The target is the Protein NO VEIN C-terminal domain-containing protein from Streptomyces.

Target sequence: MAGPRDQEKETLALRMLTQALEAEGLTVEDHRAHAGLGADAMASNGHFYELKAHGGPEPTEISLTGAELRRALAERERFSLVIASYLEQGLGRPTLRIIADPLTCLTLAPTEEVKLKGLRGAQVEAVVCEWGER

Starting minibinder: GLNPKNWRGTFFLRRLSTGEERPFILVVPSEEYHLLEEAARIFKDNYKDEKDIRVRVEIEPAAEGEKVN

Co-folded model of the target and the binder:
């Protein structure tokens, strides 16, 4: 059966984010247990990061809770989506995409949850990181 | 009310061809009222050129006891 890495995709995504931000001189606090914050992590520069972790390819859309939408609205460029993809072994090379102020470049599609559409076609400033090799 | 604690925004998206409409509700504290107006602006702008979709937003005092989401 899968080991701890396979059961902790979000934790892997947070580790990838932390390493990318530490390379920029920032530290990262894990806030996944902080109900109502609207983000999974905060960096030492006051930016908020919401993790969306996927074993396979990046999806065409993602969901936000109400708290996440509130944080995205309140912080704008200080709020980023973090899309981690290919986290399962053998599906490709793990990647991380950081999308600041997602409400500017994605489309709200409110249903029971808020969806942001257009992820793959968005022209945004992003950090693309590749984790490990073959 | 005179001094509501929380505000509720209800965001409607209606597909004209089907009549289907499913609202989303966002509740904020009064000091964050401007977030409802900003969300409404973004929502309306996202769909302004759509032929088959109409959107509207209702902002009102939240019900007593209604929680911020």
């Amino acid at each position: 059966m899968a080991g701890p890495r396979d059961q902790e995709k979000e934790t892997l995504a947070l580790r990838m984010l932390t390493q990318a931000l530490e390379a920029e001189g920032l530290t990262v606090e894990d806030h996944r247990a902080h109900a109502g914050l609207g983000a999974d992590a905060m960096a030492s520069n006051g930016h908020f990061y919401e993790l969306k972790a996927h074993g396979g390819p990046e999806p065409t859309e993602i969901s936000l809770t109400g708290a996440e939408l509130r944080r995205a609205l309140a912080e704008r460029e200080r709020f980023s989506l973090v899309i981690a993809s290919y986290l399962e072994q053998g599906l490709g090379r793990p990647t991380l995409r950081i999308i600041a102020d997602p409400l500017t470049c994605l489309t709200l599609a409110p249903t029971e949850e808020v969806k942001l559409k257009g992820l793959r076609g968005a022209q945004v400033e992003a950090v693309v990181c590749e984790w490990g090799e073959r | 009310g005179l001094n509501p604690k929380n505000w509720r925004g209800t965001f409607f998206l209606r597909r004209l061809s089907t009549g289907e409409e499913r609202p989303f509700i966002l509740v904020v504290p009064s000091e964050e009222y401007h977030l409802l107006e900003e969300a409404a602006r973004i929502f309306k702008d996202n769909y302004k050129d759509e032929k088959d979709i109409r959107v509207r937003v209702e902002i009102e005092p939240a019900a007593e006891g209604e929680k911020v989401n």

Nothing here is measured in a lab: the structures are computed, and the effect of each edit is called from those predictions.

The first variant is N46F, and its predicted affinity stands below that of the starting design, which remains the incumbent. N46 sits in the binder's helix, where it rests against target T107 and hydrogen bonds to the backbone of target L108. Phenylalanine is much bulkier and has no polar group to make that bond. Either difference could matter, but the variant cannot be placed on the target reliably, so its contacts are unknown.

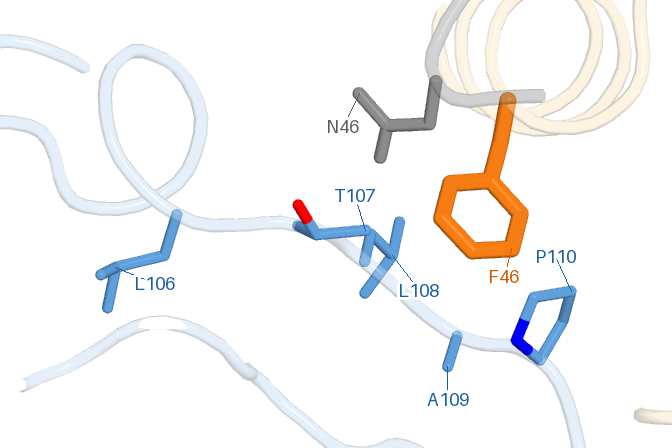
N46F beside target residues L106 to P110, with the old side chain in gray, the new one in orange and the target's residues in blue. Throughout, dashed lines are the polar contacts of just the one model drawn; the description keeps to bonds found in a majority of the models.

With A39L, in the same helix, the complex is predicted to form more readily. Alanine reaches only L73 on the target's helix, whereas leucine reaches both L69 and L73. Nearby, binder L26 picks up target L69 and binder L35 picks up target R70. The likely explanation is that alanine leaves room beside two hydrophobic residues and the longer side chain fills it. A39L joins the incumbent.

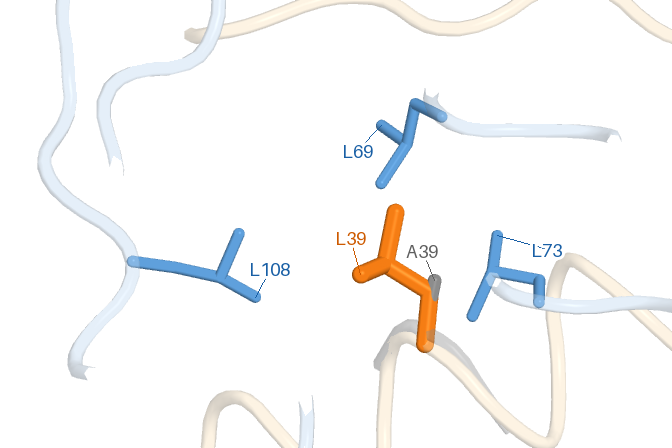
A39L with target L69, L73 and L108.

Per the model, P29A probably impairs recognition of the target severely, so proline stays. P29, in the binder's second strand, only grazes target R70, and the alanine variant has no dependable placement. So small a contact does not explain the loss. Proline restricts the backbone, and it may be holding this part of the binder in shape.

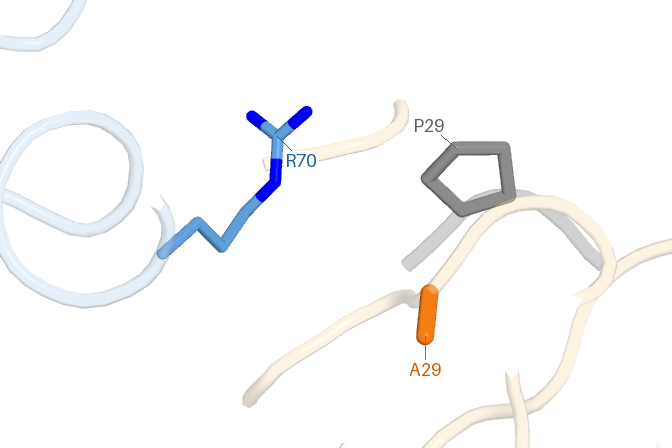
P29A near target R70, with the variant laid onto the earlier design's pose.

Predicted affinity after P23S, further back along that strand, stands far above the incumbent's. Proline here just brushes target T111, and serine does little more, lightly touching P110 and T111. The clearer changes are elsewhere: binder R22 now lies against target P110, and two starting contacts with target L108 reappear, the hydrogen bond from N46 and the packing of Y47. Binder L35 lets go of target R70. Proline often distorts a strand, so removing it may let the binder settle more comfortably. P23S is carried forward.

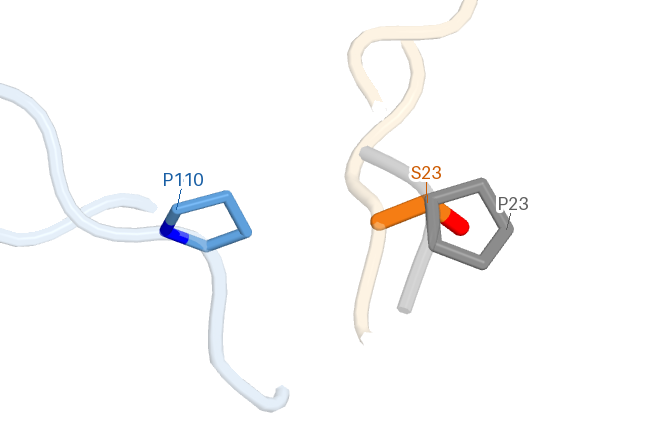
P23S next to target P110.

Upon L13F, in the binder's first strand, the modelled complex forms far less readily, and the edit is dropped. Both leucine and phenylalanine sit against target P110, but with the ring present, binder R22 loses its own contact with that proline. Crowding around P110 is a plausible reading, although this modest change in contacts hardly accounts for the size of the drop.

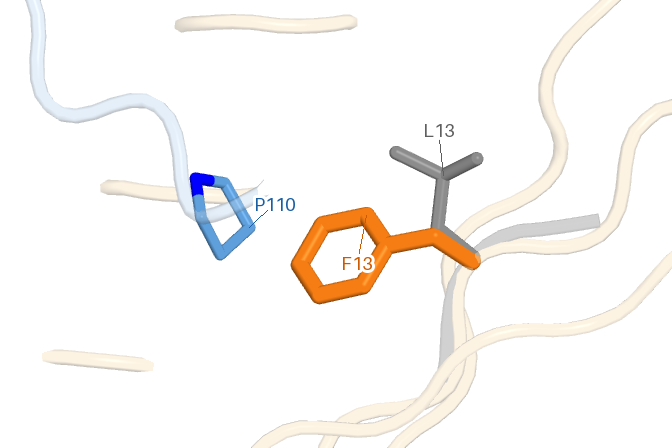
L13F at target P110, with the old binder laid onto the new pose.

N46V is predicted to do serious harm to recognition of the target. Valine cannot replace asparagine's hydrogen bond to the target L108 backbone, and it scarcely reaches T107 or L108. The disturbance spreads: binder Y47 leaves target T107 and binder F24 leaves target L69. Binder R41 also moves away from the like-charged target R76, but any relief is evidently too small to compensate. Valine's branched side chain is, in addition, generally a poor fit for a helix. N46 is retained.

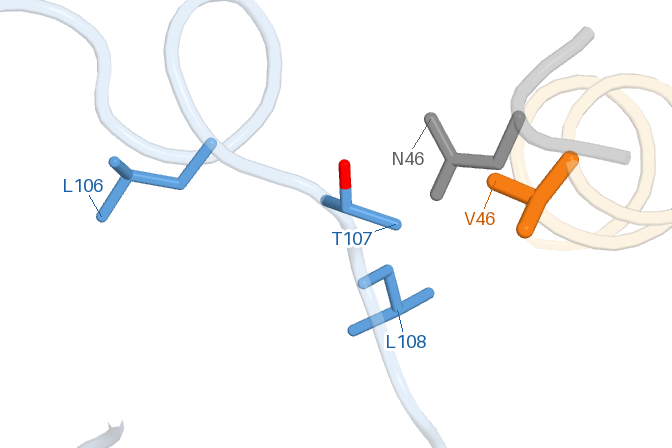
N46V alongside target L106, T107 and L108.

V68D, in the binder's C-terminal tail, puts computed affinity above the incumbent's. Valine simply leans on target R70. Aspartate keeps that contact and adds a salt bridge, while binder P29 closes in on the same arginine. A carboxylate can pair with the charged end of arginine as a hydrocarbon cannot, which probably explains the gain. The incumbent now carries A39L, P23S and V68D.

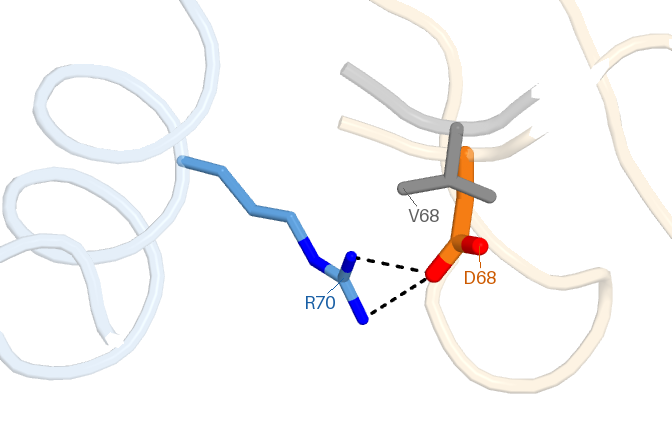
V68D and target R70.

With E38K in the binder's helix, the complex is expected to form less readily. Glutamate lies against target L73 and makes a salt bridge with target R76. Lysine preserves the L73 contact but gives up the bridge, and binder L26 comes off target R70. The charge reversal is the likely cause, since it adds a positive group where target R76 already has binder R41 close by. The incumbent keeps E38.

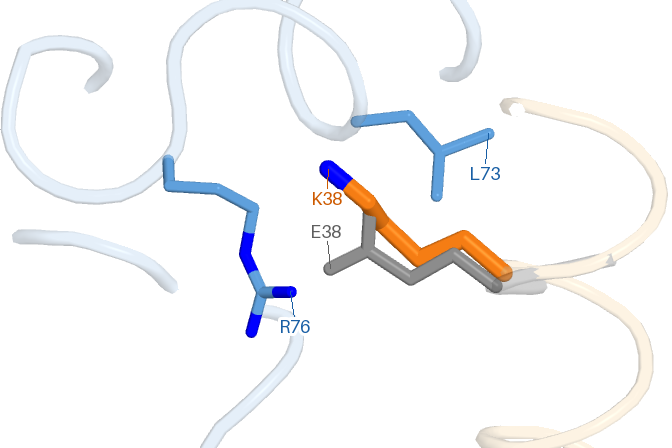
E38K with target L73 and R76.

According to the model, R22K probably leaves recognition of the target intact. This second-strand arginine has a salt bridge with target E112 in the starting design, but in the incumbent its contact is with target P110, and lysine makes that contact too. Both residues offer a long hydrocarbon stem and a positive tip, which seems to make them interchangeable here. With no gain, R22 stays.

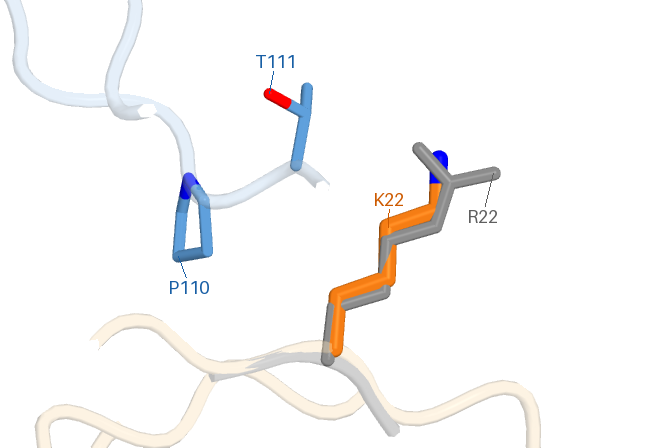
R22K beside target P110 and T111.

Modelled affinity after F24Q falls below that of the incumbent. From the binder's second strand, the F24 ring spans target L69, P110 and V114, a hydrophobic patch assembled from separate parts of the chain. Glutamine holds on to P110 and hydrogen bonds to both the backbone and the side chain of target T111, while binder L39 gains target L108. These additions apparently do not repay the lost contacts with L69 and V114, a useful reminder that extra hydrogen bonds need not improve a design. The edit is discarded.

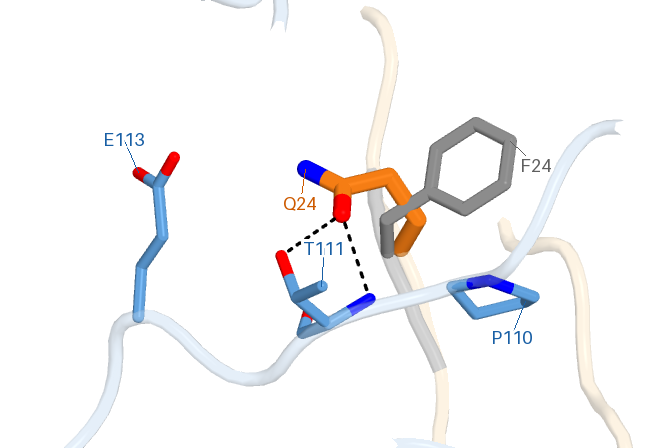
F24Q with target P110, T111 and E113, the old binder laid onto the new pose.

N46V comes up again, now on an incumbent containing D68, and the complex is once more predicted to form far less readily. The hydrogen bond to the target L108 backbone disappears, and valine only skims T107 and L108. Binder Y47 loses its packing against both of those residues, and binder R22 slips off target P110. The added salt bridge at target R70 does not appear to make this region dispensable, and asparagine stays.

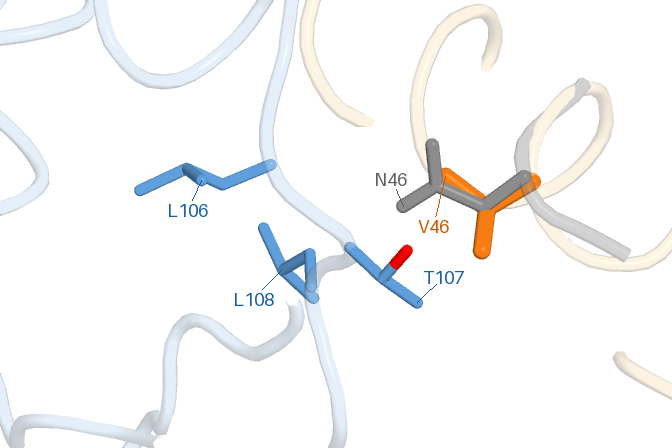
N46V and the target stretch L106, T107 and L108.

F43Y, in the binder's helix, probably makes little difference to predicted recognition. Phenylalanine touches target L108 and P110, while tyrosine keeps only L108 and finds no hydrogen bond to the target for its hydroxyl. The shared aromatic ring may be enough, with other binder residues still covering P110. The incumbent keeps F43.

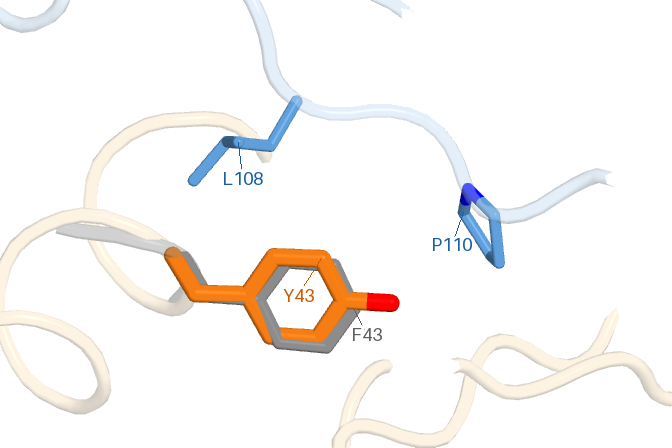
F43Y near target L108 and P110.

Expected affinity after E32D is lower than the incumbent's, so glutamate remains. From this binder loop, either acid makes a salt bridge with target R70, but in the aspartate variant binder L26 no longer rests on that arginine. Aspartate is shorter by one methylene, and keeping the bridge may require a shift that spoils the neighbouring packing. Reach seems to count here as well as charge.

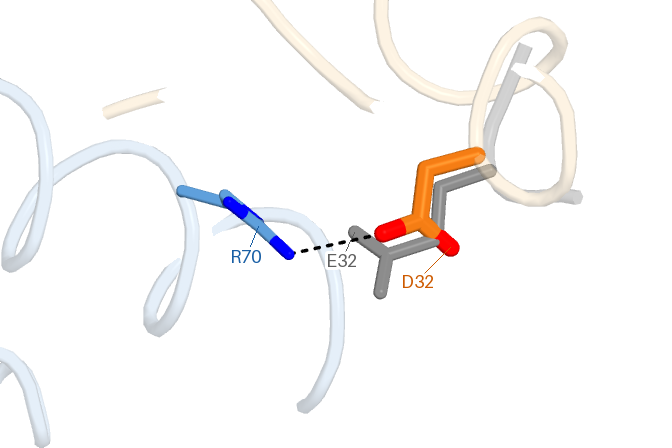
E32D with target R70.

Upon F24E, the computed complex forms far less readily. Like glutamine, glutamate keeps target P110 and loses L69 and V114, and binder L39 again picks up target L108. Unlike glutamine, it makes no hydrogen bonds to target T111. It also brings a negative charge to a hydrophobic patch next to the target's acidic E112 and E113, which may be why the penalty is larger. Both substitutions point to a need for hydrophobic bulk, and F24 is kept.

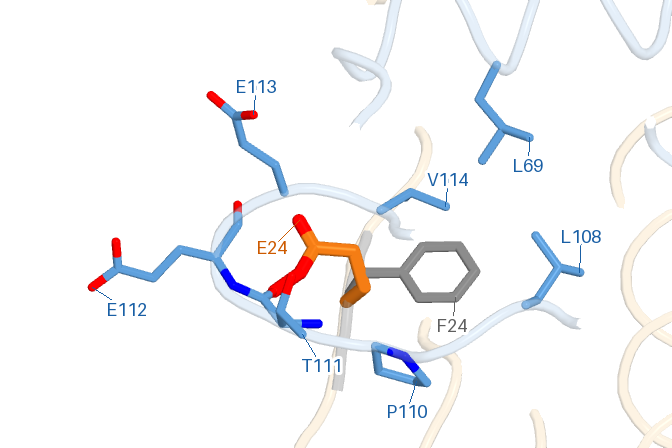
F24E among target L69, L108 and P110 to V114.

Per the model, Y47F probably weakens recognition of the target a great deal. This tyrosine in the binder's helix lies along target T107 and L108 and hydrogen bonds to the L108 backbone. Phenylalanine lacks only the hydroxyl, yet the bond goes and the ring is left with just a glancing contact. The comparison suggests that the hydroxyl anchors the ring against the target's strand, much as the amide of neighbouring N46 seems to anchor that residue. Y47 stays.

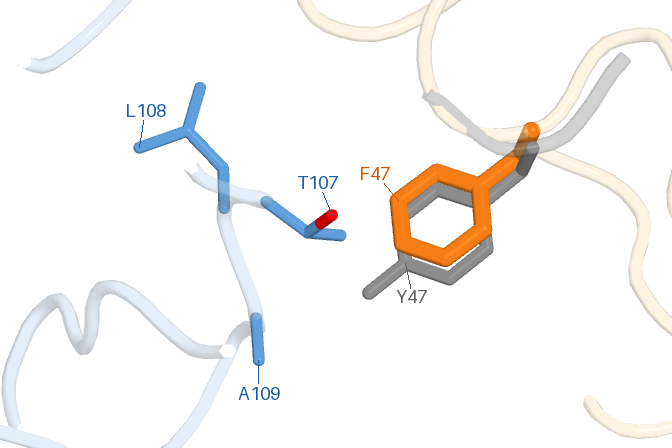
Y47F beside target T107, L108 and A109.

P29G leaves predicted affinity below the incumbent's and is not adopted. In this background, proline sits against target R70. Glycine hardly reaches it, and binder L26 loses its hold on R70 too. Lost packing may contribute, but alanine also fares badly at a stage when proline only grazes the arginine, so backbone rigidity is the explanation that better fits both variants.

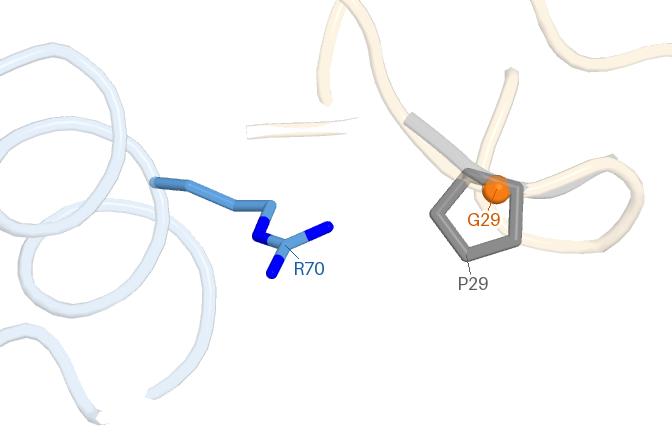
P29G next to target R70.

With L26K, in the binder's second strand, the complex is predicted to form far less readily. Leucine covers target G66 and R70. Lysine still touches R70 and even gains a hydrogen bond to the G66 backbone, but it sets a positive charge beside the arginine. Binder D68 loses its salt bridge to R70, binder P29 loses its packing there, and binder F24 comes off target L69. Repulsion plausibly unsettles the whole cluster, and the incumbent keeps leucine.

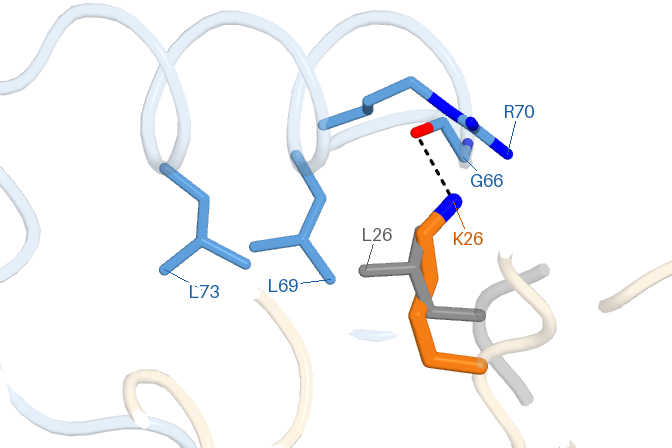
L26K with target G66, L69, R70 and L73.

L13E, by the model's account, probably impairs recognition of the target sharply, and it is rejected. Glutamate still meets target P110, and the only contact lost is the packing of binder Y47 on target L108, so the contacts explain little. A charged group is probably a poor substitute for leucine against a proline ring. Taken with L13F, this suggests that the position is sensitive to both shape and polarity.

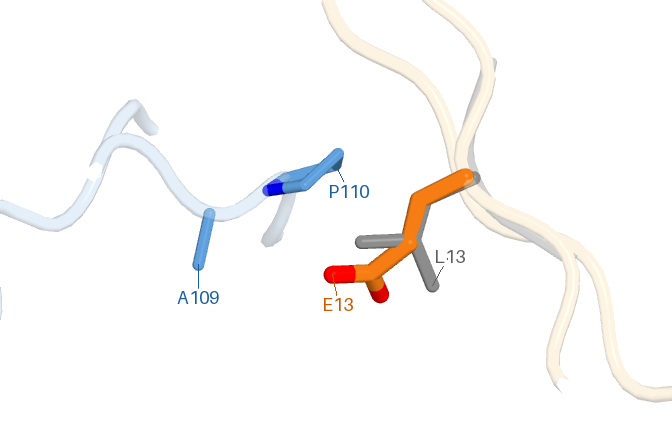
L13E near target A109 and P110.

The best design overall carries A39L, P23S and V68D. It is predicted to bind far better than the starting design, and its interface is modelled with confidence.

Final sequence: GLNPKNWRGTFFLRRLSTGEERSFILVVPSEEYHLLEELARIFKDNYKDEKDIRVRVEIEPAAEGEKDN

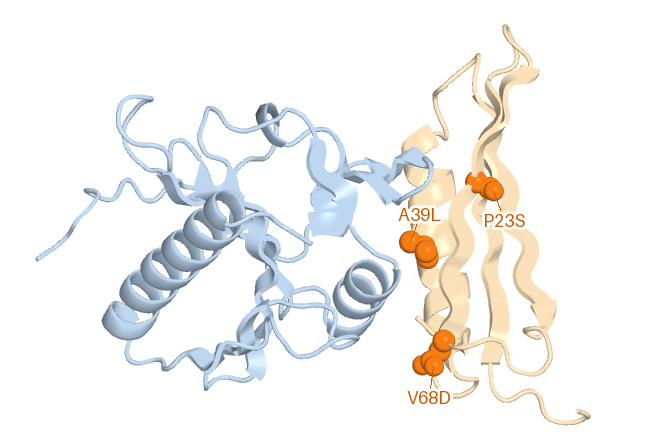
The whole final complex, with the target in pale blue, the binder in pale orange and the side chains changed by P23S, A39L and V68D as orange spheres.

For this target, the predictions favor a binder that covers the hydrophobic surface formed by target L69, L73, P110 and V114 with well-fitted nonpolar side chains. That means leucine over alanine at binder position 39, phenylalanine over glutamine or glutamate at 24, and leucine over phenylalanine or glutamate at 13. Along the target strand at T107 and L108, they favor side chains that hydrogen bond to the L108 backbone, namely binder N46 and Y47. Every nonpolar replacement tried at those positions does worse.

Around the target's arginines, the predictions favor acids supported by packing. Binder E32 and D68 pair with target R70 while L26 and P29 rest against it, and binder E38 pairs with target R76. Lysine at 26 or 38 and the shorter acid at 32 are the things to avoid. Prolines need judging individually, since serine is preferred at binder position 23 while proline beats both alanine and glycine at 29. The latitude seen is at binder positions 22, where arginine and lysine fare alike, and 43, where phenylalanine and tyrosine do.